Designing a nanobody against a rhodanese-related sulfurtransferase

A phenylalanine, set in a loop between another phenylalanine and a glycine, marks the site we are studying on the rhodanese-related sulfurtransferase of Owenweeksia hongkongensis. The site also offers a histidine, acidic glutamates, and basic arginine and lysine side chains. Our binder is a 113-residue nanobody. Every structure and outcome here is computed, and none has been checked by experiment.

The target sequence is MFRLTKNKITLKIYNMKKLVYLMFPMLVFMASCGAQSTGDKDVTVAEAREMIKDDKVVIIDVRTPEEYEKGHLEGATLINFFGDDFDQKIAELPKDQEYLVYCHSGNRSGKAVKKMEEAGFTNTHNMTGGWSSWSAEVESKK

The starting nanobody is QVQLQESGGGLVQAGGSLRLSCAASGNILSNSDVGWYRQAPGKEREFVAAIYSGGDTIYADSVKGRFTISRDNAKNTVYLQMNSLKPEDTAVYYCASFDDGYWGQGTQVTVSS

The predicted pose of the binder on its target:
């Protein structure tokens, strides 16, 4: 039951309410921009090179062992996204560490970061472009 | 819902060739990293080959030089050409989309002496 007094409308929240000021989230901007910290999950290869200069960043390679053997970021720990034990291995990691997660192109690692976030990780970064862009950048510096 | 379907398996004599196909009901294979795996009776599923969205390929050592993975984006299909087949290649072969974690139903390859 609604009452049309100022205070009661505010308290009642109505369901439709989205209405009035809720939408103010049209201030989308505000809340979404605050949530832009989730948009900081993706980094470019250039940003990743800067991040890993800080040796406290843990690098996770989510590719297959065969991919890892043929070349990988120095210091990367392999946790195969396609492995039957992926979820278990992720669950064993400290959730408050900073992680740089990559695969060949960014797709598997994007999904890996999403799973990590759902498991309570708070500081994970997908390197977009993956090993493909990383290794191509090294080649282009010749 | 996307479904992957392998085809092209069968019985072949050692030294022969087969070409497997992996098709999807959507465009999932056109810009995805796609792999082939195989499983022989009583063994764990093992990696065979993969092709990346950019076209690069990788092979298990046991098949390198004999198997070739390729993609036809227009047909949304990935192929595994298997040459110089050996009895130890006998297995059910599965394709998989690495991006989505979907597996096909598998196709049997049997290589006889």
């Amino acid at each position: 039951m609604f009452r049309l007094t100022k205070n009661k409308i505010t308290l009642k929240i109505y369901n439709m309410k989205k209405l009035v000021y809720l939408m103010f989230p049209m201030l989308v901007f505000m809340a979404s921009c605050g949530a832009q910290s989730t948009g900081d999950k993706d980094v470019t290869v250039a940003e990743a090179r800067e991040m890993i200069k800080d040796d406290k960043v843990v690098i996770i390679d989510v590719r297959t062992p065969e991919e890892y053997e043929k070349g990988h970021l120095e210091g990367a720990t392999l946790i195969n996204f396609f492995g039957d034990d992926f979820d278990q291995k992720i669950a064993e990691l400290p959730k408050d560490q900073e992680y740089l997660v990559y695969c060949h192109s960014g797709n598997r690692s994007g999904k890996a970061v999403k799973k990590m976030e759902e498991a309570g990780f708070t500081n994970t970064h997908n390197m977009t472009g993956g090993w493909s862009s990383w290794s191509a950048e090294v080649e282009s510096k010749k | 819902q996307v479904q992957l379907q392998e085809s092209g398996g069968g019985l072949v004599q050692a030294g022969g060739s087969l070409r497997l196909s992996c098709a999807a009901s959507g465009n999932i294979l056109s810009n995805s990293d796609v792999g082939w795996y195989r499983q022989a009776p009583g063994k764990e599923r093992e990696f065979v080959a993969a092709i990346y969205s950019g076209g690069d390929t990788i092979y298990a050592d046991s098949v390198k030089g004999r198997f070739t993975i390729s993609r036809d984006n227009a047909k949304n299909t990935v192929y595994l050409q298997m040459n110089s087949l050996k009895p130890e290649d006998t297995a059910v072969y599965y394709c998989a989309s690495f991006d989505d974690g979907y597996w096909g139903q598998g196709t049997q390859v049997t290589v006889s002496s």

Numbering runs sequentially along each chain, without an antibody scheme. In the starting model, the binder's A96, F98 and W103 gather around that phenylalanine, the target's F82. The binder's D33 pairs with the target's R108, while its F47 and Y52 meet the target's E66 and E67, respectively. Each mutant is compared with the parent sequence, meaning the best design so far.

1. If we introduce I58Y, should we expect the binder to improve? Yes, improvement is expected, and this becomes the parent sequence. In CDR2, isoleucine rests against the target's E67 and K70, whereas tyrosine only grazes K70. The benefit may be indirect: the binder's D56 gains a hydrogen bond to the target's H104, and its K64 no longer sits near the like-charged K70.

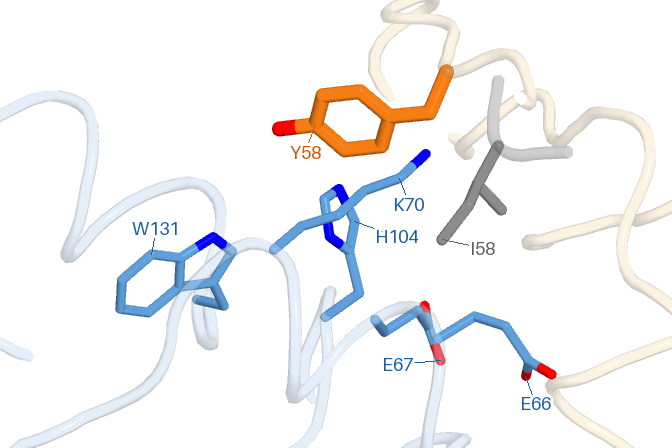
I58Y, with the old side chain in gray, the new one in orange, and target residues including E66, E67, K70 and H104 in blue. Throughout, dashed lines are the polar contacts of just the one model drawn; the description keeps to bonds found in a majority of the models.

2. How should we rate N31T for affinity: positive, negative or null? Null, most likely, by prediction. Either residue at this CDR1 position only brushes the target's N107, so there seems little to win or lose. The binder's Y58 picks up contact with the target's E67, but we keep the parent sequence.

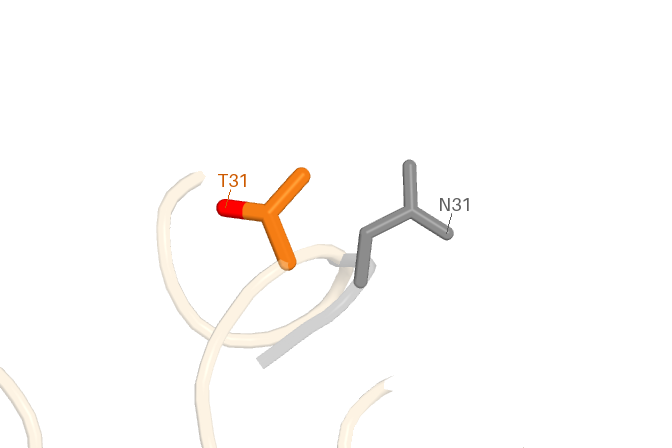
N31T, with no target residue close enough to be drawn.

3. Does predicted binding get worse or better with D99N? Much worse, most likely. The parent's D99, in CDR3, hydrogen-bonds to the target's N107 and makes a backbone hydrogen bond with its K111. The mutant cannot be placed reliably on the target. Asparagine keeps the size but drops the charge, which suggests that a carboxylate suits this basic stretch of helix.

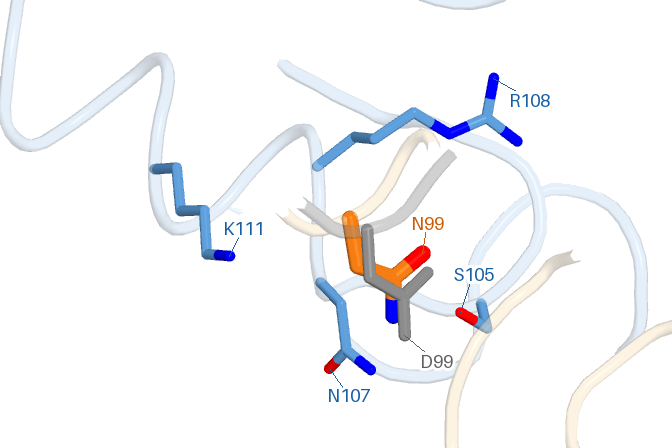
D99N laid onto the parent's pose, with the target's S105, N107, R108 and K111.

4. Can F98V be regarded as beneficial for engaging the target? No, it is predicted to be highly detrimental. This CDR3 phenylalanine lies against the target's F82 and R108, and with valine no dependable complex emerges. An aromatic ring can nestle against both another ring and an arginine, and valine is probably too small to do that job.

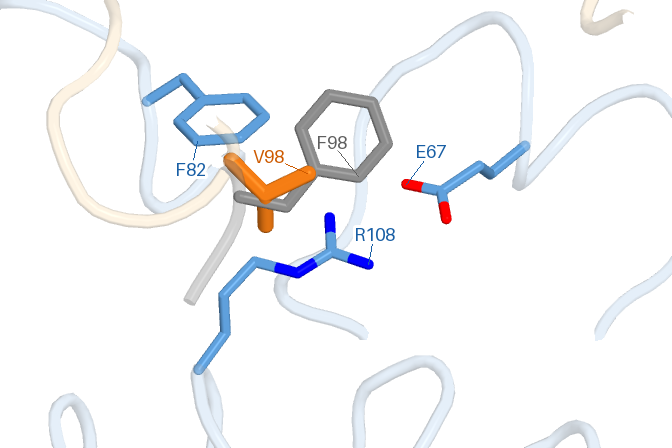
F98V with the target's E67, F82 and R108.

5. Should we expect an improvement from D99E? No, expect a steep decline. Glutamate preserves the charge, yet the model finds no convincing arrangement to replace aspartate's hydrogen bonds with the target's N107 and K111. Taken with the asparagine mutant, this suggests that the position needs both the charge and the short reach.

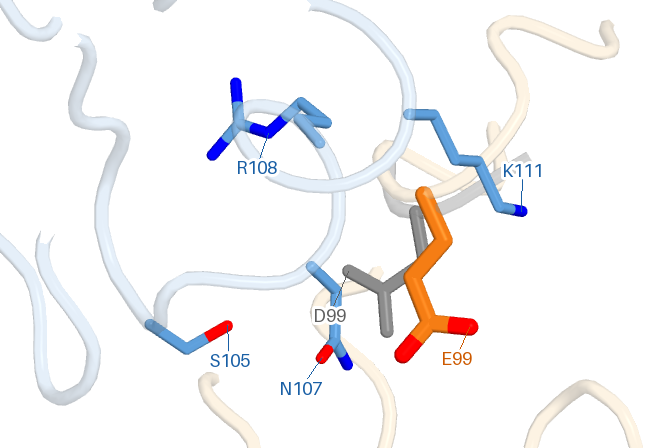
D99E superimposed on the parent's pose, beside the target's S105, N107, R108 and K111.

6. Is D100A positive, negative or null for affinity? Strongly negative, the prediction says. The parent's D100, in CDR3, forms a salt bridge with the target's K111, and the alanine mutant has no trustworthy binding mode. Alanine may offer the lysine too little, although this replacement cannot tell us whether charge, size or loop shape is responsible.

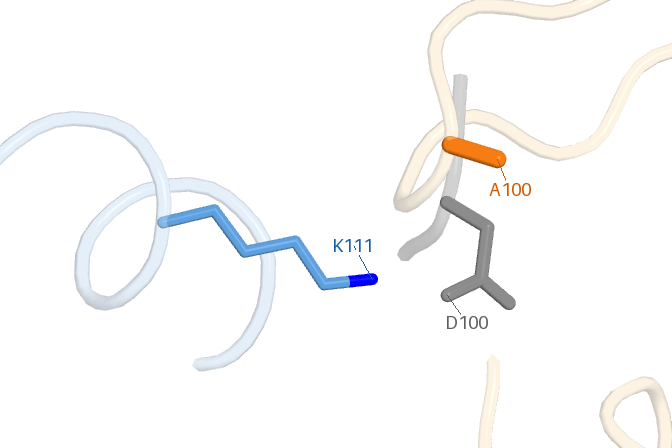
D100A with the target's K111.

7. Is binding likely to be worse or better with Y52S? Far worse, as modelled. This CDR2 tyrosine hydrogen-bonds to the target's E67 and leans on both E67 and H104. With serine, the placement becomes uncertain. Serine has a hydroxyl too, but presumably cannot reach as far or supply the ring's surface.

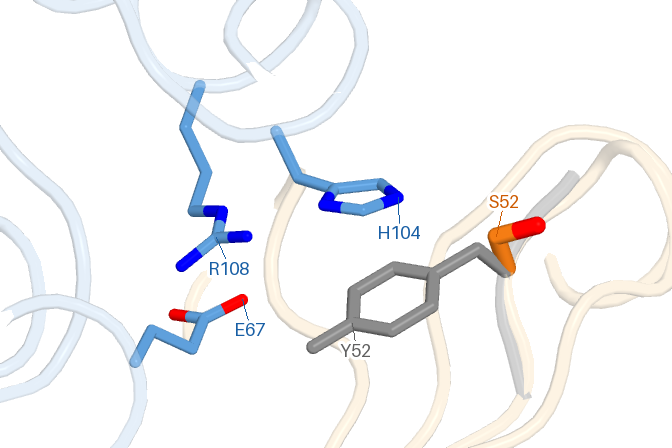
Y52S laid onto the parent's pose, with the target's E67, H104 and R108.

8. Would you call D33L beneficial? No, it is computed to be very harmful. From CDR1, the aspartate makes a salt bridge with the target's R108 and a hydrogen bond to its S105. Leucine can do neither, and the mutant yields no credible complex. A greasy side chain probably leaves those polar groups poorly partnered.

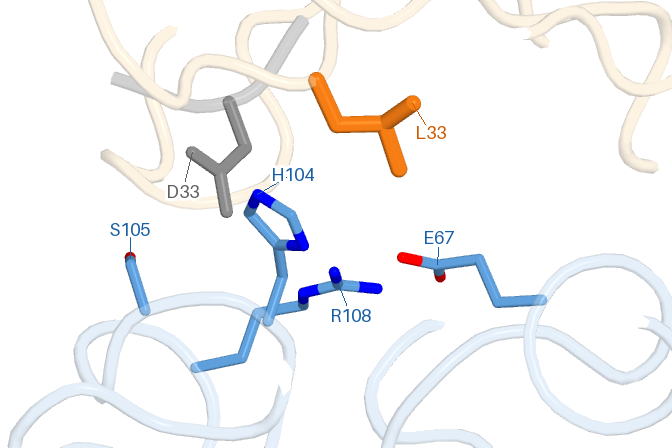
D33L with the target's E67, H104, S105 and R108.

9. If we make D56G, should the binder improve? No, expect a sharp decline. The parent's D56, in CDR2, both touches and hydrogen-bonds to the target's H104, while the glycine mutant finds no well-defined position on the target. Removing the side chain takes away a partner for the histidine and may also loosen the loop.

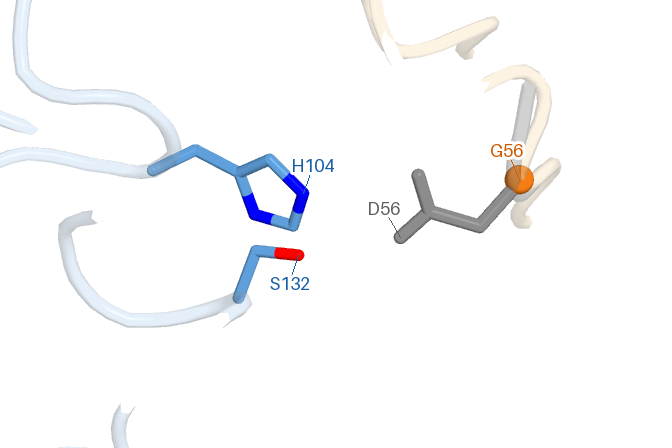
D56G placed on the parent's pose, with the target's H104 and S132.

10. Where do we put G101K for affinity: positive, negative or null? Strongly positive, by prediction, so it joins I58Y in the parent sequence. Glycine at this CDR3 position hardly reaches the target's F82. Lysine lies along the target's F81 and F82 and hydrogen-bonds to the backbone of F81 and G83, as suits a hydrocarbon stem with an amino tip. These gains apparently outweigh its closeness to the target's positive K115 and the return of the binder's K64 to the vicinity of the target's K70.

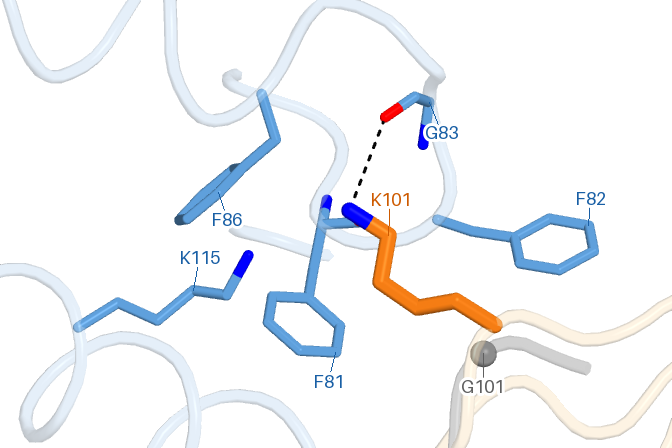
G101K with the target's F81, F82, G83, F86 and K115.

11. Does Y52F make predicted binding worse or better? Much worse, most likely. Phenylalanine keeps the ring that meets the target's E67 and H104, yet the complex can no longer be modelled with confidence. Only the hydroxyl is missing, so its hydrogen bond to E67 is the likely loss. The serine mutant suggests that the hydroxyl also needs the ring to position it.

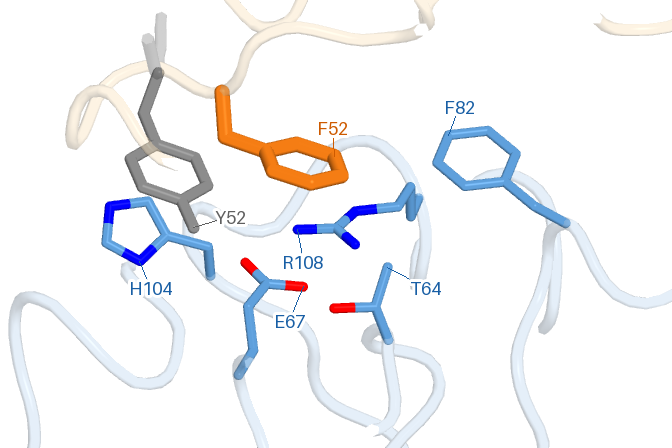
Y52F with the target's T64, E67, F82, H104 and R108.

12. Can we regard Y58V as beneficial? No, it is predicted to be detrimental. In the current parent, Y58 contacts the target's E66, E67 and K70 and hydrogen-bonds to the backbone of E66. Valine retains only the K70 contact, and the binder's D33 loses its hydrogen bond to the target's S105. Tyrosine has now outdone both isoleucine and valine, perhaps through its longer reach and polar tip.

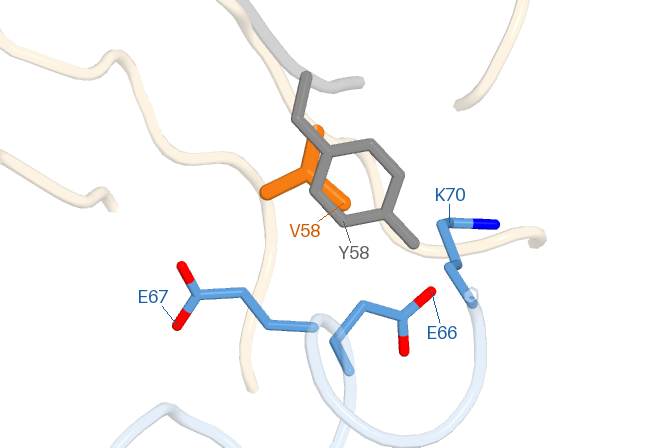
Y58V with the target's E66, E67 and K70.

13. Should we expect Y52V to improve the binder? No, expect a large decline. Valine has neither the hydroxyl for the target's E67 nor the ring that rests on E67 and H104, and no reliable complex is found. Together with serine and phenylalanine, it suggests that both parts of tyrosine are needed.

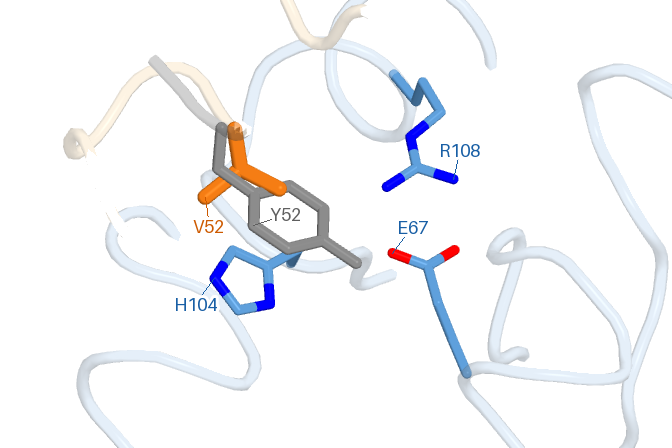
Y52V overlaid on the parent's pose, with the target's E67, H104 and R108.

14. How would you rate D100Q for affinity? Null, most likely, in the model, so the parent sequence stands. The salt bridge to the target's K111 gives way to a glancing contact, and the binder's D33 loses its hydrogen bond to the target's S105. However, the binder's D99 now pairs with K111, which may compensate. A charge at position 100 thus looks dispensable, at least with K101 present, which the alanine mutant lacked.

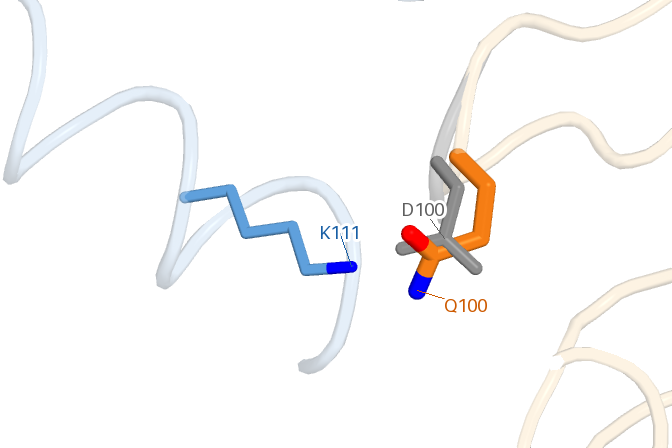
D100Q beside the target's K111.

15. Do we predict worse or better binding with D56P? Far worse, most likely. Proline cannot reproduce aspartate's hydrogen bond to the target's H104, and the mutant's placement is unresolved. Flexible glycine and rigid proline both fare badly, which points to the missing side-chain interaction, though either could also distort the loop.

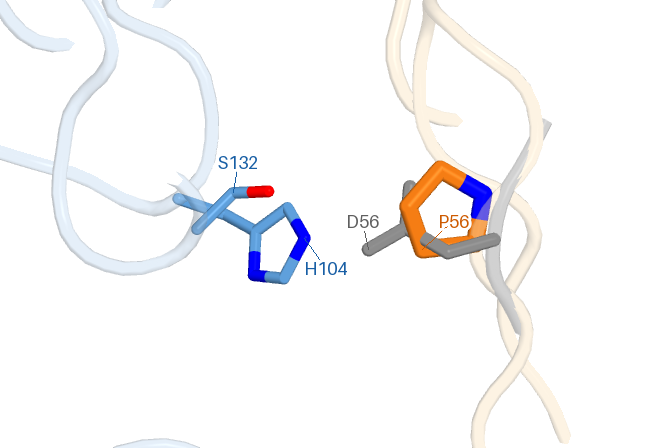
D56P laid onto the parent's pose, with the target's H104 and S132.

16. Can D100Y be considered beneficial for engaging the target? Yes, it is predicted to be beneficial, and we carry it forward. Tyrosine trades the salt bridge for close contact with the target's K111, plausibly because a ring can lie along a lysine side chain. The binder's D99 loses its backbone hydrogen bond with K111, while its K64 is again clear of the target's K70, which may help. Aspartate, glutamine and tyrosine all offer more side chain than alanine, so some substance here may matter more than charge.

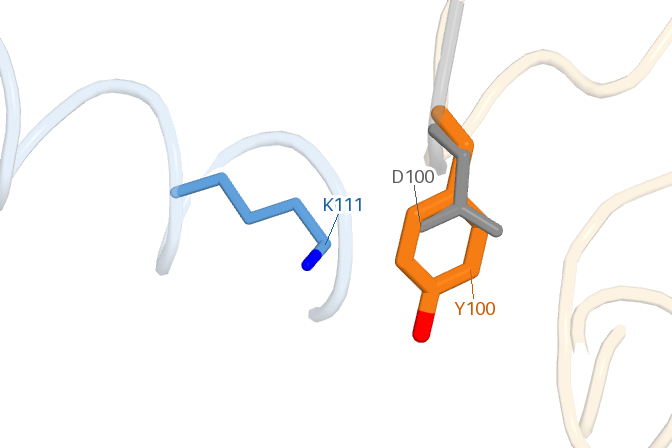
D100Y next to the target's K111.

The best design overall is I58Y/D100Y/G101K, with a confidently modelled interface and predicted binding far better than the start's.

Its sequence is QVQLQESGGGLVQAGGSLRLSCAASGNILSNSDVGWYRQAPGKEREFVAAIYSGGDTYYADSVKGRFTISRDNAKNTVYLQMNSLKPEDTAVYYCASFDYKYWGQGTQVTVSS

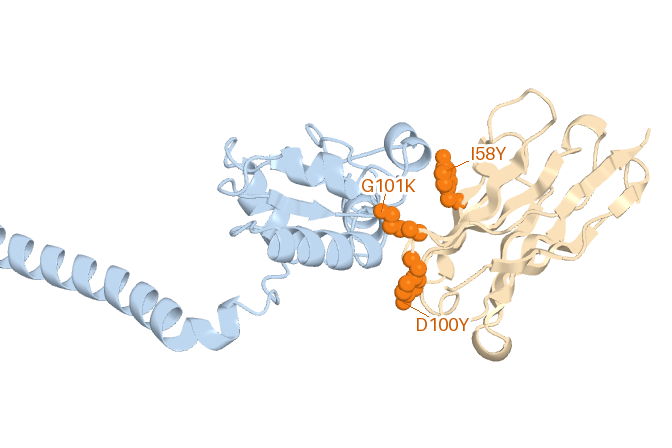
The whole final complex, with the target in pale blue, the binder in pale orange, and the side chains that differ from the start as orange spheres.

So what does this target want from a binder? The predictions favor surrounding its F82 with the binder's A96, W103, an aromatic F98 and a lysine at 101 that also reaches the loop's backbone. Along the target's basic helix, they favor aspartate at binder position 33 for R108, aspartate at 99 for N107, and tyrosine at 100 against K111. In CDR2, they favor tyrosine at 52 for the target's E67, aspartate at 56 for its H104, and tyrosine at 58 near its K70, although that last residue's contacts vary between models.

They argue against shrinking the binder's aromatic residues at 52, 58 and 98, against alanine at 100, and against removing the polar side chains at 33 and 56. Even the conservative replacements Y52F, D99N and D99E are predicted to cost heavily, so at those positions the exact chemistry and reach are best preserved.